The target was an acylphosphatase from Leotiomyceta, possibly a single domain of the protein: MALTRVRFRVHGTVQGVSFRAFTQKRATEYGVTGWVQNSPDGRVSPPSSMDNIDQASDTEQVEGEIQGEPDLVQKLLKDVDKGPRHAHVVKLEKSDIETQEDEQSFEIRR

The starting binder was a 112-residue nanobody (VHH): EVQLVESGGGLVQAGGSLRLSCVASGISVSSHTMAWYRQPPGNERDWVATINRDLTLYADSVKGRFTVSRDNAKNTLYLQMNSLEPEDTATYYCWDVLNDIWGQGTLVTVSS

Structure prediction before any mutation:
């Protein structure tokens, strides 16, 4: 069956190994492949931060790509949107992208 | 209507081997993402392995010792467990990942 691939970005209080580790664990259990990382350029564009609510806790971003059977990708995205116990997800952005061949794992990137 | 029935559990000495079976009805194991979990006594369920058409994945604690396979003609999922350790003692369950359907479990006891 055709796989689907989704690029996602999570905004909020989503720092640290526990969010990425949580995502990797769920992806692996579901047989979903891809990757997740803290945004490498964690810098926000020039300050519009006065417009943002709760600046210190909402400026973190986690991003990644998820590939697998469509319903299982959706299941994982629901888990990511909910987040692990200590995370506060403010927004989840997602878009469909082209699938990759020969991807066999879900990896944490730095 | 979907049923998963595990079998093959029992008592085995450390270093031994055991093969578990999960017979499915109402679904095809070849078209579904299937998983093995285990629940050690007094603990929560731990993920063991997942298999679909594209790949097979293992928990670090069992990698190299356990092998998941399936026989599509018999609609059966297998877990081959080698080099068993006392820490592998648990009730083992198969799971239809998408439909969230579990078998009843089969007990594996590894004695030292």
């Amino acid at each position: 069956m055709a796989l689907t691939r989704v690029r996602f970005r999570v905004h909020g209080t989503v720092q640290g190994v526990s969010f990425r580790a949580f995502t990797q664990k769920r992806a692996t259990e579901y047989g979903v492949t891809g990757w997740v990382q803290n945004s490498p350029d964690g810098r926000v564009s020039p300050p519009s931060s006065m417009d943002n609510i709760d600046q210190a806790s909402d400026t973190e971003q986690v991003e990644g790509e998820i590939q697998g059977e469509p319903d299982l990708v959706q299941k994982l995205l629901k888990d990511v949107d909910k987040g692990p116990r200590h995370a506060h997800v403010v927004k989840l952005e997602k878009s469909d992208i082209e699938t990759q061949e020969d991807e066999q794992s879900f990896e944490i990137r730095r | 209507e979907v049923q998963l029935v595990e079998s093959g559990g029992g008592l085995v000495q450390a270093g031994g081997s055991l093969r578990l079976s999960c017979v499915a009805s109402g679904i095809s194991v070849s078209s579904h993402t299937m998983a093995w979990y285990r629940q050690p006594p007094g603990n929560e369920r731990d993920w063991v392995a997942t298999i679909n058409r594209d790949l097979t994945l293992y928990a670090d604690s069992v990698k190299g010792r356990f092998t998941v396979s399936r026989d599509n003609a018999k609609n059966t999922l297998y877990l081959q467990m080698n080099s068993l350790e006392p820490e592998d003692t648990a009730t083992y369950y198969c799971w239809d990942v998408l439909n969230d359907i579990w078998g009843q479990g089969t007990l594996v006891t590894v004695s030292s």

The site took in helical residues of the target (Thr28, Glu29, Tyr30, Asp71, Leu72 and Lys75), strand residues Thr33 and Gly68, and loop residues including Leu3, Gly31, Glu69 and Gln104. Numbering runs sequentially along each chain rather than following an antibody scheme. All structures and binding verdicts here came from computation, not from experiments.

In the starting model, the binder's framework Tyr37 and CDR2 Thr50 hydrogen-bonded to the target's Glu29, while framework Trp47 lay against Thr28 and Glu29. From CDR3, Trp95 and Val97 rested on the target's Tyr30, and Leu98 on Asp71 and Leu72. A script chose the replacements, all in the binder, and each candidate was compared with the best so far, the working design.

The first candidate changed threonine 50 to tyrosine, aspartate 54 to tyrosine and valine 97 to isoleucine, and was predicted to bind far more weakly. Thr50 had nestled against the target's Glu29 and hydrogen-bonded to its backbone, Val97 had touched Tyr30, and Asp54 in CDR2 had no regular partner. All three side chains grew, so crowding was plausible, but the model gave no reliable arrangement to inspect.

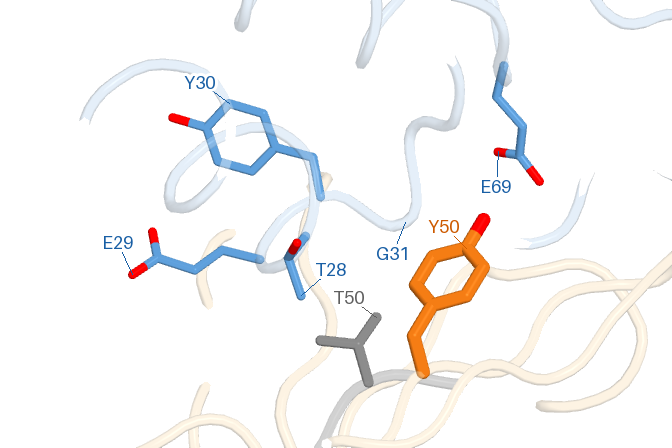
Threonine 50 to tyrosine near the target's Glu29 and Tyr30, with the old side chain gray, the new one orange and target residues blue. Each close-up shows one of several predicted models, with close polar atoms joined by dashes; some don't hold up in repeat predictions, and the text doesn't count them.

With asparagine 52 to tyrosine alone, predicted affinity fell. This CDR2 residue gave up a hydrogen bond to the backbone of the target's Gly31, and its new ring leaned on Leu3 and Glu69. Binder Leu55 also reached Gly31, and Val97 reached Leu72. Apparently the extra packing did not make up for a well-placed polar bond.

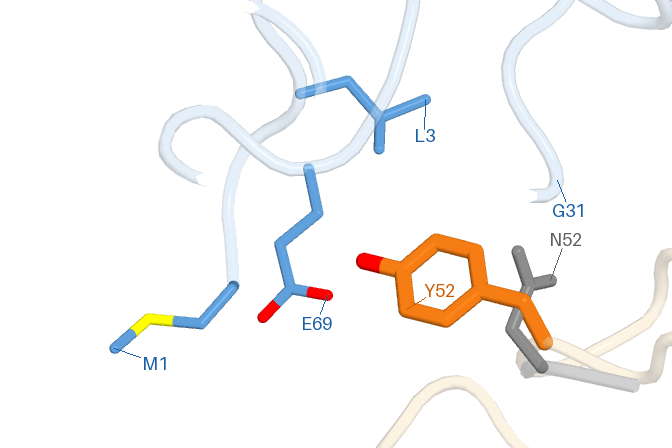
Asparagine 52 to tyrosine, with the target's Leu3, Gly31 and Glu69.

Next came threonine 50 to asparagine, and the modelled interface deteriorated. No trustworthy binding position emerged. Asparagine can also form hydrogen bonds, so polarity alone seemed insufficient: threonine's short, branched shape may be what let it both bond to and fit against the target's Glu29.

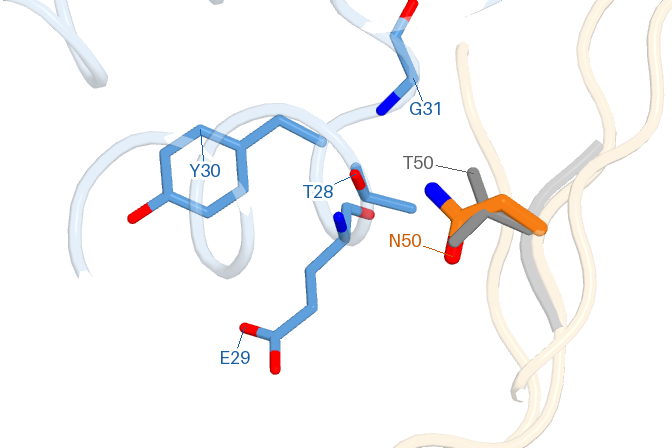
Threonine 50 to asparagine, overlaid on the earlier pose beside the target's Glu29.

Combining threonine 50 to histidine, arginine 53 to isoleucine and leucine 98 to histidine left the candidate far behind in the prediction. Rings replaced the residues facing the target's Glu29 and its Asp71 and Leu72, while Arg53 in CDR2 had only grazed Met1 and Glu69. The new complex was too uncertain to show which change mattered.

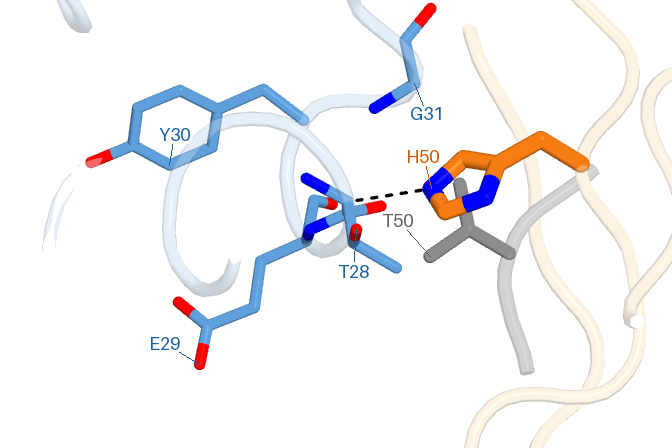
Threonine 50 to histidine, with target residues Thr28 through Gly31.

Threonine 50 to glutamine, leucine 55 to isoleucine and leucine 57 to isoleucine were together predicted to weaken binding greatly. In CDR2, Leu55 had skimmed the target around Gly31 and Gln104, and Leu57 had rested on Thr28. The model could not settle on a pose. Losing Thr50 again was a reasonable suspect, though isoleucine's different branching could also have contributed.

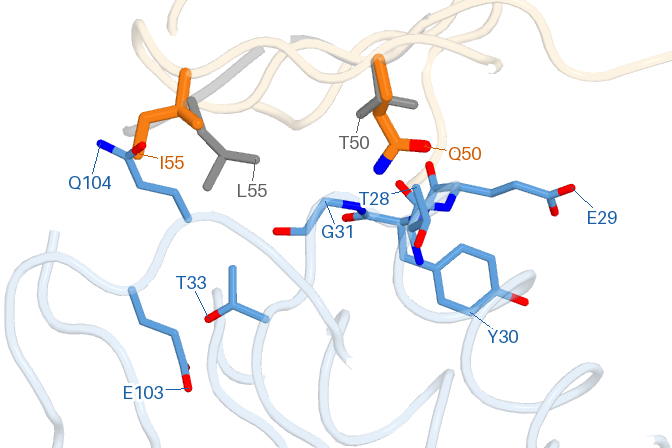
Threonine 50 to glutamine and leucine 55 to isoleucine, overlaid on the earlier pose near the target's Glu29, Gly31 and Gln104.

For threonine 33 to serine, leucine 55 to glycine and leucine 98 to isoleucine, predicted affinity fell sharply. The binder's Thr33, in CDR1, and its Leu98 had both touched the target's Leu72. Trimming one and reshaping the other may have spoiled that fit, and glycine may have loosened CDR2, but there was no dependable structure to check.

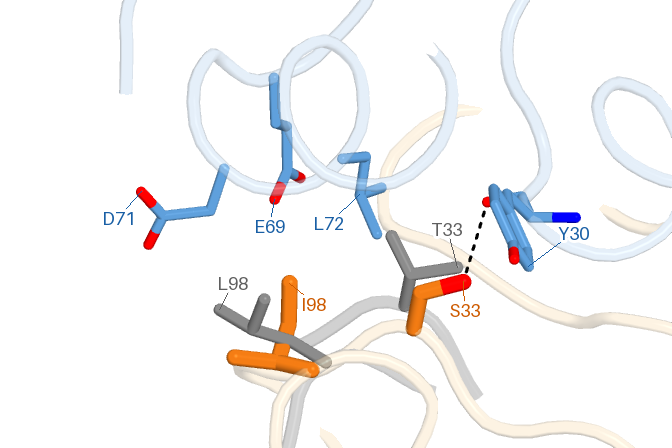
Leucine 98 to isoleucine and threonine 33 to serine, by the target's Asp71 and Leu72.

The candidate with serine 28 to threonine and leucine 57 to phenylalanine was predicted to bind more tightly. The binder's position 28, in CDR1, had no lasting contact before or after. Phe57 kept the leucine's contact with the target's Thr28 and extended to Gly31, where the lack of a side chain leaves room for a flat ring. That made phenylalanine the likelier contributor, although neither replacement was tested alone.

Both were carried into the working design. In its model, Asn52 also hydrogen-bonded to the target's Glu69, Arg53 formed a salt bridge with Glu69 and touched Met1, and Leu55 lay against Gln104.

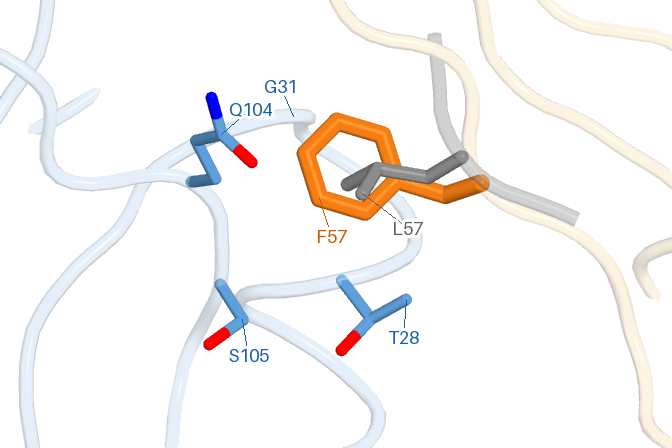
Leucine 57 to phenylalanine, with the target's Thr28, Gly31 and Gln104.

After asparagine 52 to lysine, arginine 53 to phenylalanine and leucine 98 to arginine, the modelled interface deteriorated badly. No convincing pose remained. The set removed the amide that bonded to the target's Gly31 and Glu69, took away the arginine paired with Glu69, and put a charge where leucine had met Leu72. Any of these could have been costly.

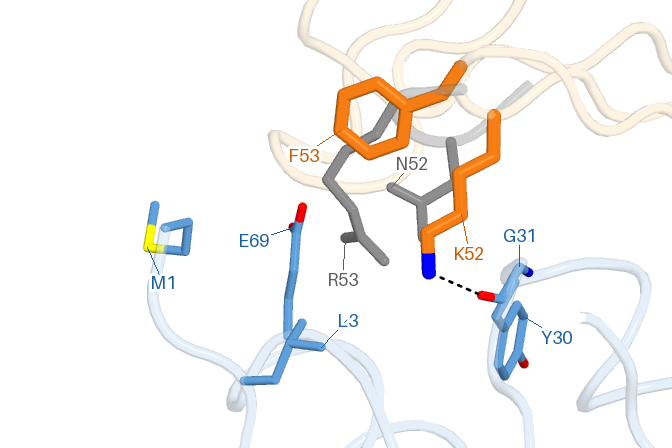
Asparagine 52 to lysine and arginine 53 to phenylalanine, near the target's Gly31 and Glu69.

Another candidate carried asparagine 52 to tyrosine, arginine 53 to tyrosine and leucine 55 to methionine, and came out far behind in the prediction. Its placement on the target was unclear. Tyrosine at 52 had already been unfavorable alone, and here the salt bridge to the target's Glu69 was sacrificed too. Methionine's effect near Gln104 could not be separated out.

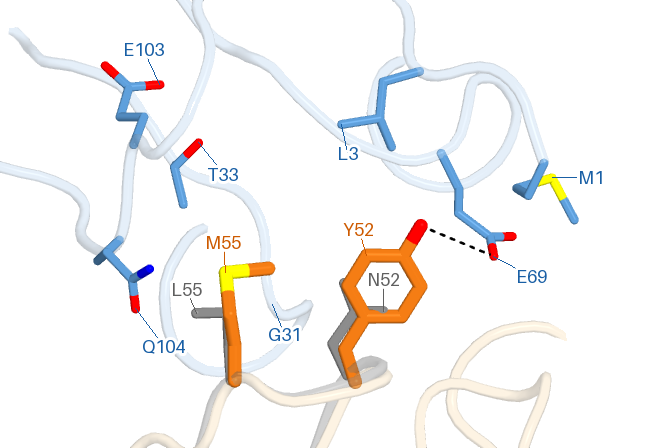
Asparagine 52 to tyrosine and leucine 55 to methionine, with the target's Gly31, Glu69 and Gln104.

Leucine 98 to phenylalanine, on its own, was predicted to weaken binding. The ring still met the target's Asp71 but lost Leu72. Leucine's branched tip seemed to fit this helical surface better than a larger, flat side chain, even though both are hydrophobic.

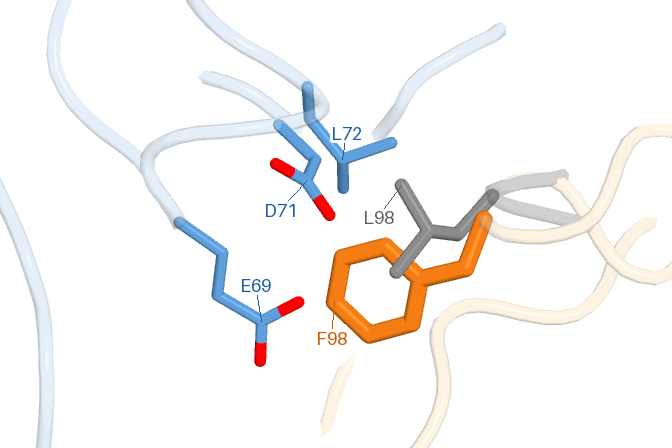
Leucine 98 to phenylalanine, beside the target's Asp71 and Leu72.

When valine 97 to asparagine was paired with leucine 98 to glutamine, predicted affinity dropped steeply. These CDR3 residues had covered the target's Tyr30, Asp71 and Leu72, and the new model offered no secure docking. Amides pay a price for leaving water unless they find bonding partners, which probably made them poor substitutes on this partly hydrophobic patch.

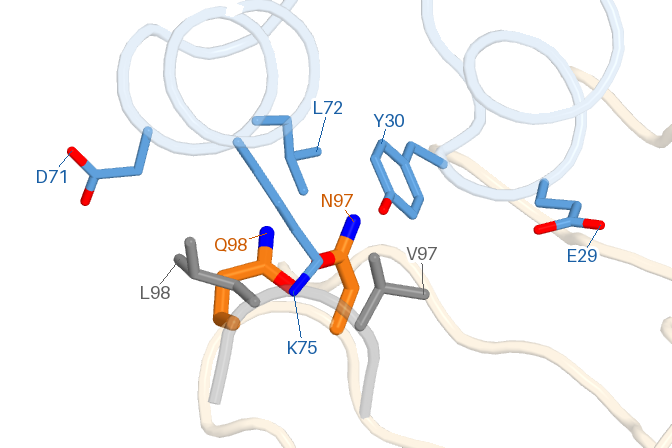
Valine 97 to asparagine and leucine 98 to glutamine, overlaid on the earlier pose at the target's Tyr30, Asp71 and Leu72.

A candidate with threonine 50 to tyrosine and leucine 98 to valine was predicted to bind much more weakly. Tyrosine may have been too bulky beside the target's Glu29, and valine too short to reach Leu72. With the pose unresolved, both remained guesses.

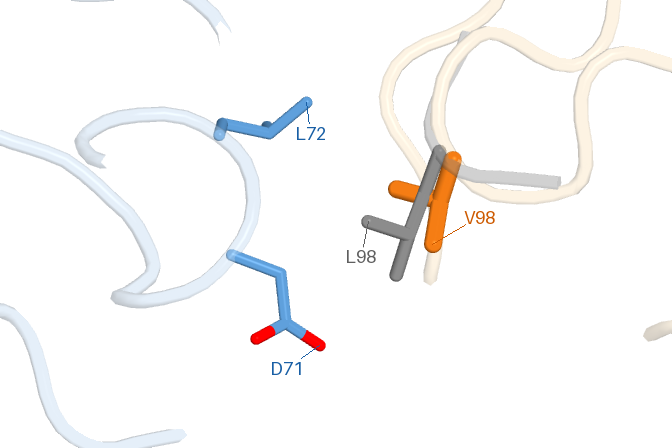
Leucine 98 to valine, overlaid on the earlier pose near the target's Asp71 and Leu72.

Threonine 33 to tyrosine together with asparagine 52 to tyrosine made the modelled interface deteriorate severely. The binder's Thr33 had by now only brushed the target's Tyr30, Glu69 and Leu72, while Asn52 had bonded to Gly31 and Glu69. Two large rings might have competed for space near Glu69, though the model found no credible fit.

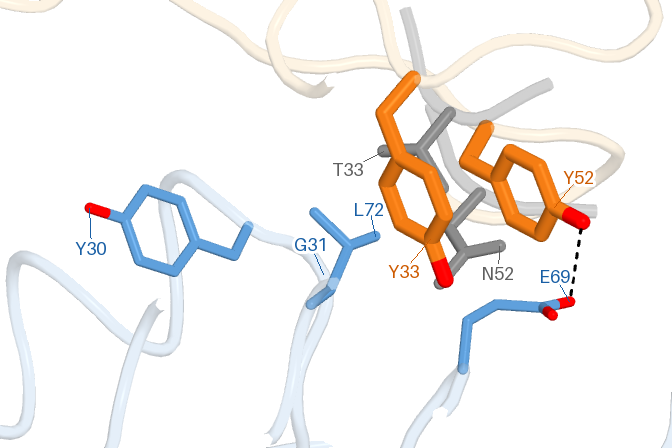
Threonine 33 to tyrosine and asparagine 52 to tyrosine, among the target's Tyr30, Gly31, Glu69 and Leu72.

The trio of threonine 33 to isoleucine, threonine 50 to alanine and asparagine 52 to methionine ended far behind in the prediction. Each swapped a polar side chain for a nonpolar one, removing the groups best suited to bond with the target's backbone at Glu29 and Gly31. That loss could explain why no clear binding mode appeared.

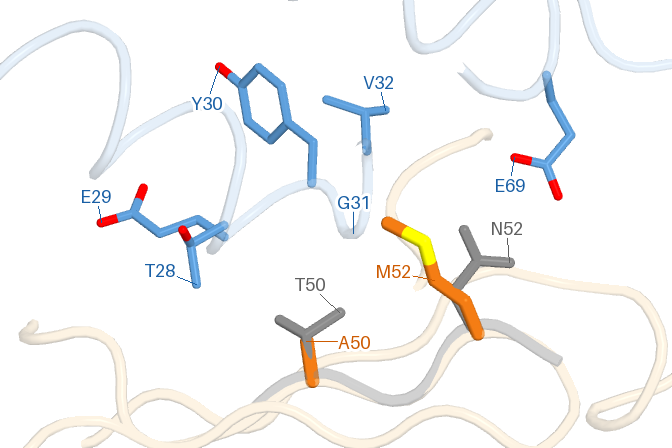
Asparagine 52 to methionine and threonine 50 to alanine, overlaid on the earlier pose by the target's Glu29, Gly31 and Glu69.

With only valine 97 to phenylalanine, predicted affinity fell a long way. Valine had sat against the target's Tyr30, and the aromatic version could not be placed reliably. Since hydrophobic character was preserved, the position appeared to be sensitive to size and shape.

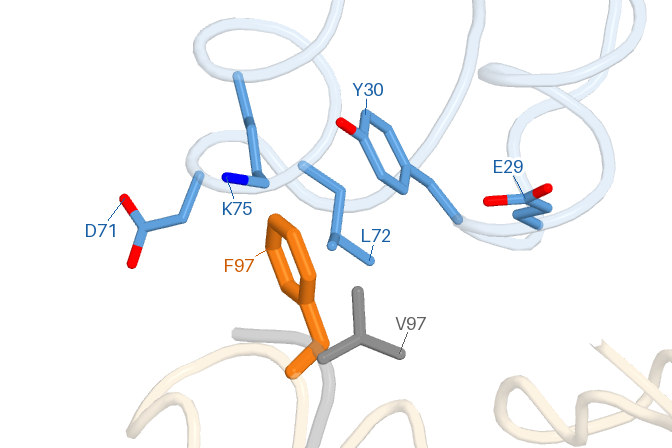
Valine 97 to phenylalanine, with the target's Tyr30, Leu72 and Lys75.

The single replacement aspartate 54 to arginine was predicted to strengthen binding greatly. Aspartate had made no steady contact, whereas the long arginine reached the target's Leu3. A positive charge might also suit this acidic region, but no new salt bridge was seen, and the contacts only partly explained so large a gain. Arg54 joined the working design.

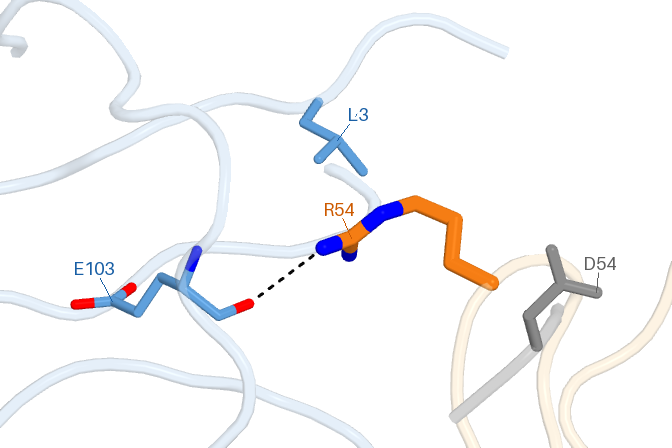
Aspartate 54 to arginine, near the target's Leu3 and Glu103.

Threonine 50 to proline with arginine 54 to lysine came out far behind in the prediction. Proline lacks the hydroxyl suited to the target's Glu29 backbone and can distort the binder's own chain. Lysine kept the charge of the residue that had touched Leu3, but its role could not be read from the poorly defined complex.

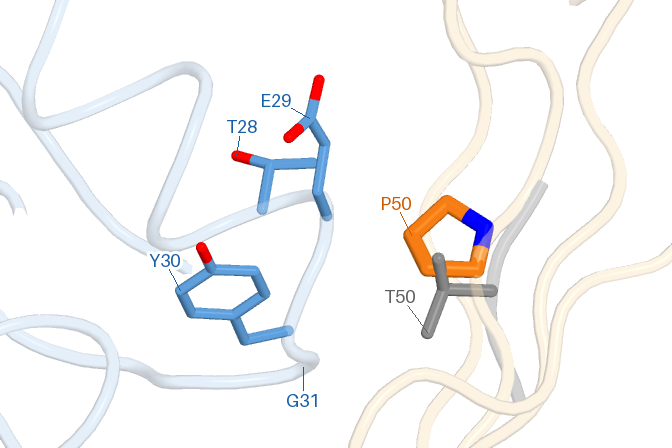
Threonine 50 to proline, alongside the target's Glu29 and Tyr30.

The candidate bearing threonine 33 to phenylalanine, arginine 54 to lysine and phenylalanine 57 to tryptophan was predicted to bind far more weakly. The binder shifted on the target. Trp57 hydrogen-bonded to the backbone of the target's Thr28 and Glu29 and lay along Glu29 to Gly31, Phe33 added Glu69 to its Leu72 contact, and Tyr37 pressed against Glu29.

Meanwhile, Lys54 lost Leu3, Thr50 stopped packing against Glu29, Asn52 lost its bond to Gly31, and Leu55 left Gln104. The larger rings seemed to win contacts of their own by displacing the rest of CDR2.

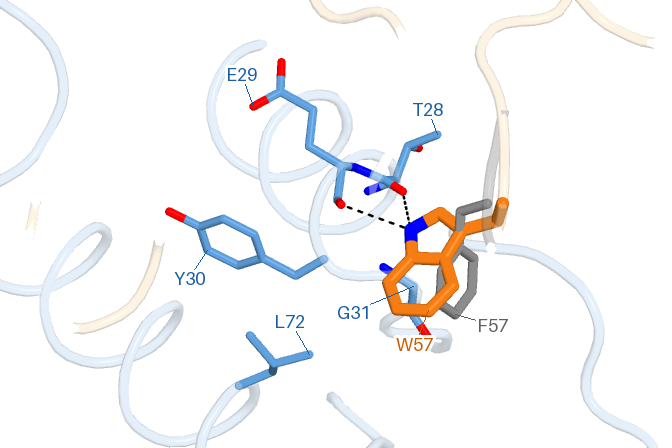
Phenylalanine 57 to tryptophan, with the old binder overlaid on the new pose near target residues Thr28 through Gly31.

With serine 31 to asparagine, threonine 33 to alanine and arginine 54 to aspartate, predicted affinity rose. The binder's position 31, in CDR1, stayed clear of the target. Ala33 only brushed Tyr30 and Leu72, where threonine had rested on Leu72, and the restored Asp54 gave up Leu3. However, Arg53 now touched Leu3, and Asn52 packed against Gly31 and regained its bond to Glu69.

A smaller residue at 33 may have let CDR2 settle more closely, but no replacement was isolated, and the contacts did not fully explain why undoing a helpful one was tolerated. This candidate became the working design.

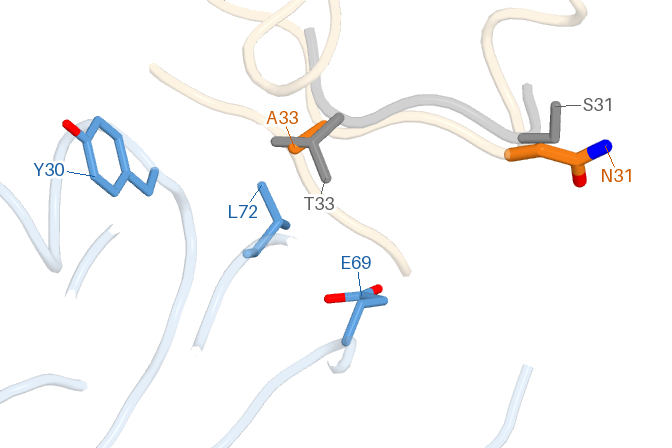
Threonine 33 to alanine and serine 31 to asparagine, with the target's Tyr30, Glu69 and Leu72.

That last candidate was the best overall, predicted to bind far more tightly than the start, with a confidently modelled interface. It retained serine 28 to threonine, serine 31 to asparagine, threonine 33 to alanine and leucine 57 to phenylalanine.

Its sequence was: EVQLVESGGGLVQAGGSLRLSCVASGITVSNHAMAWYRQPPGNERDWVATINRDLTFYADSVKGRFTVSRDNAKNTLYLQMNSLEPEDTATYYCWDVLNDIWGQGTLVTVSS

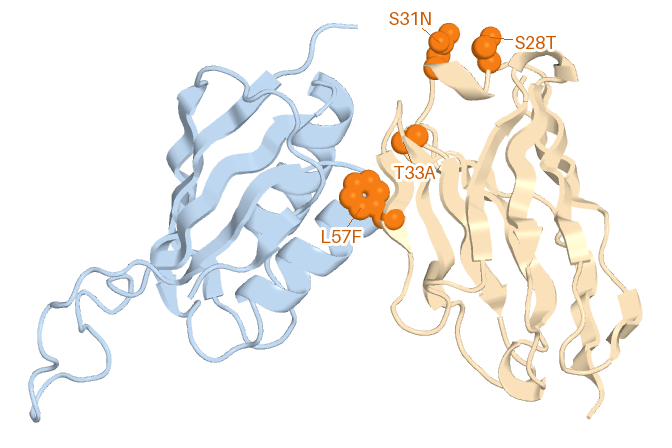
The final complex, with the target pale blue, the binder pale orange and side chains that differ from the start as orange spheres.

For this target, the predictions favored compact polar side chains facing the exposed backbone: binder Thr50 at Glu29, supported by Tyr37 and Trp47, and Asn52 at Gly31 and Glu69. Around these, the final model placed the positive Arg53 against Glu69 and Leu3, Leu55 against Gln104, and the flat Phe57 over Thr28 and Gly31. In CDR3, the predictions favored keeping hydrophobic Trp95, Val97 and Leu98 on the patch formed by the target's Tyr30, Asp71, Leu72 and Lys75.

They argued against replacing Thr50 or Asn52, and against phenylalanine at 97 or 98. Polar residues at those two CDR3 positions, large rings at 33 and tryptophan at 57 also looked unfavorable, though only in combinations. Arginine at 54 helped in one setting but was not required, so the firmest lesson from the models was to preserve the backbone hydrogen bonds and add bulk only where it left them undisturbed.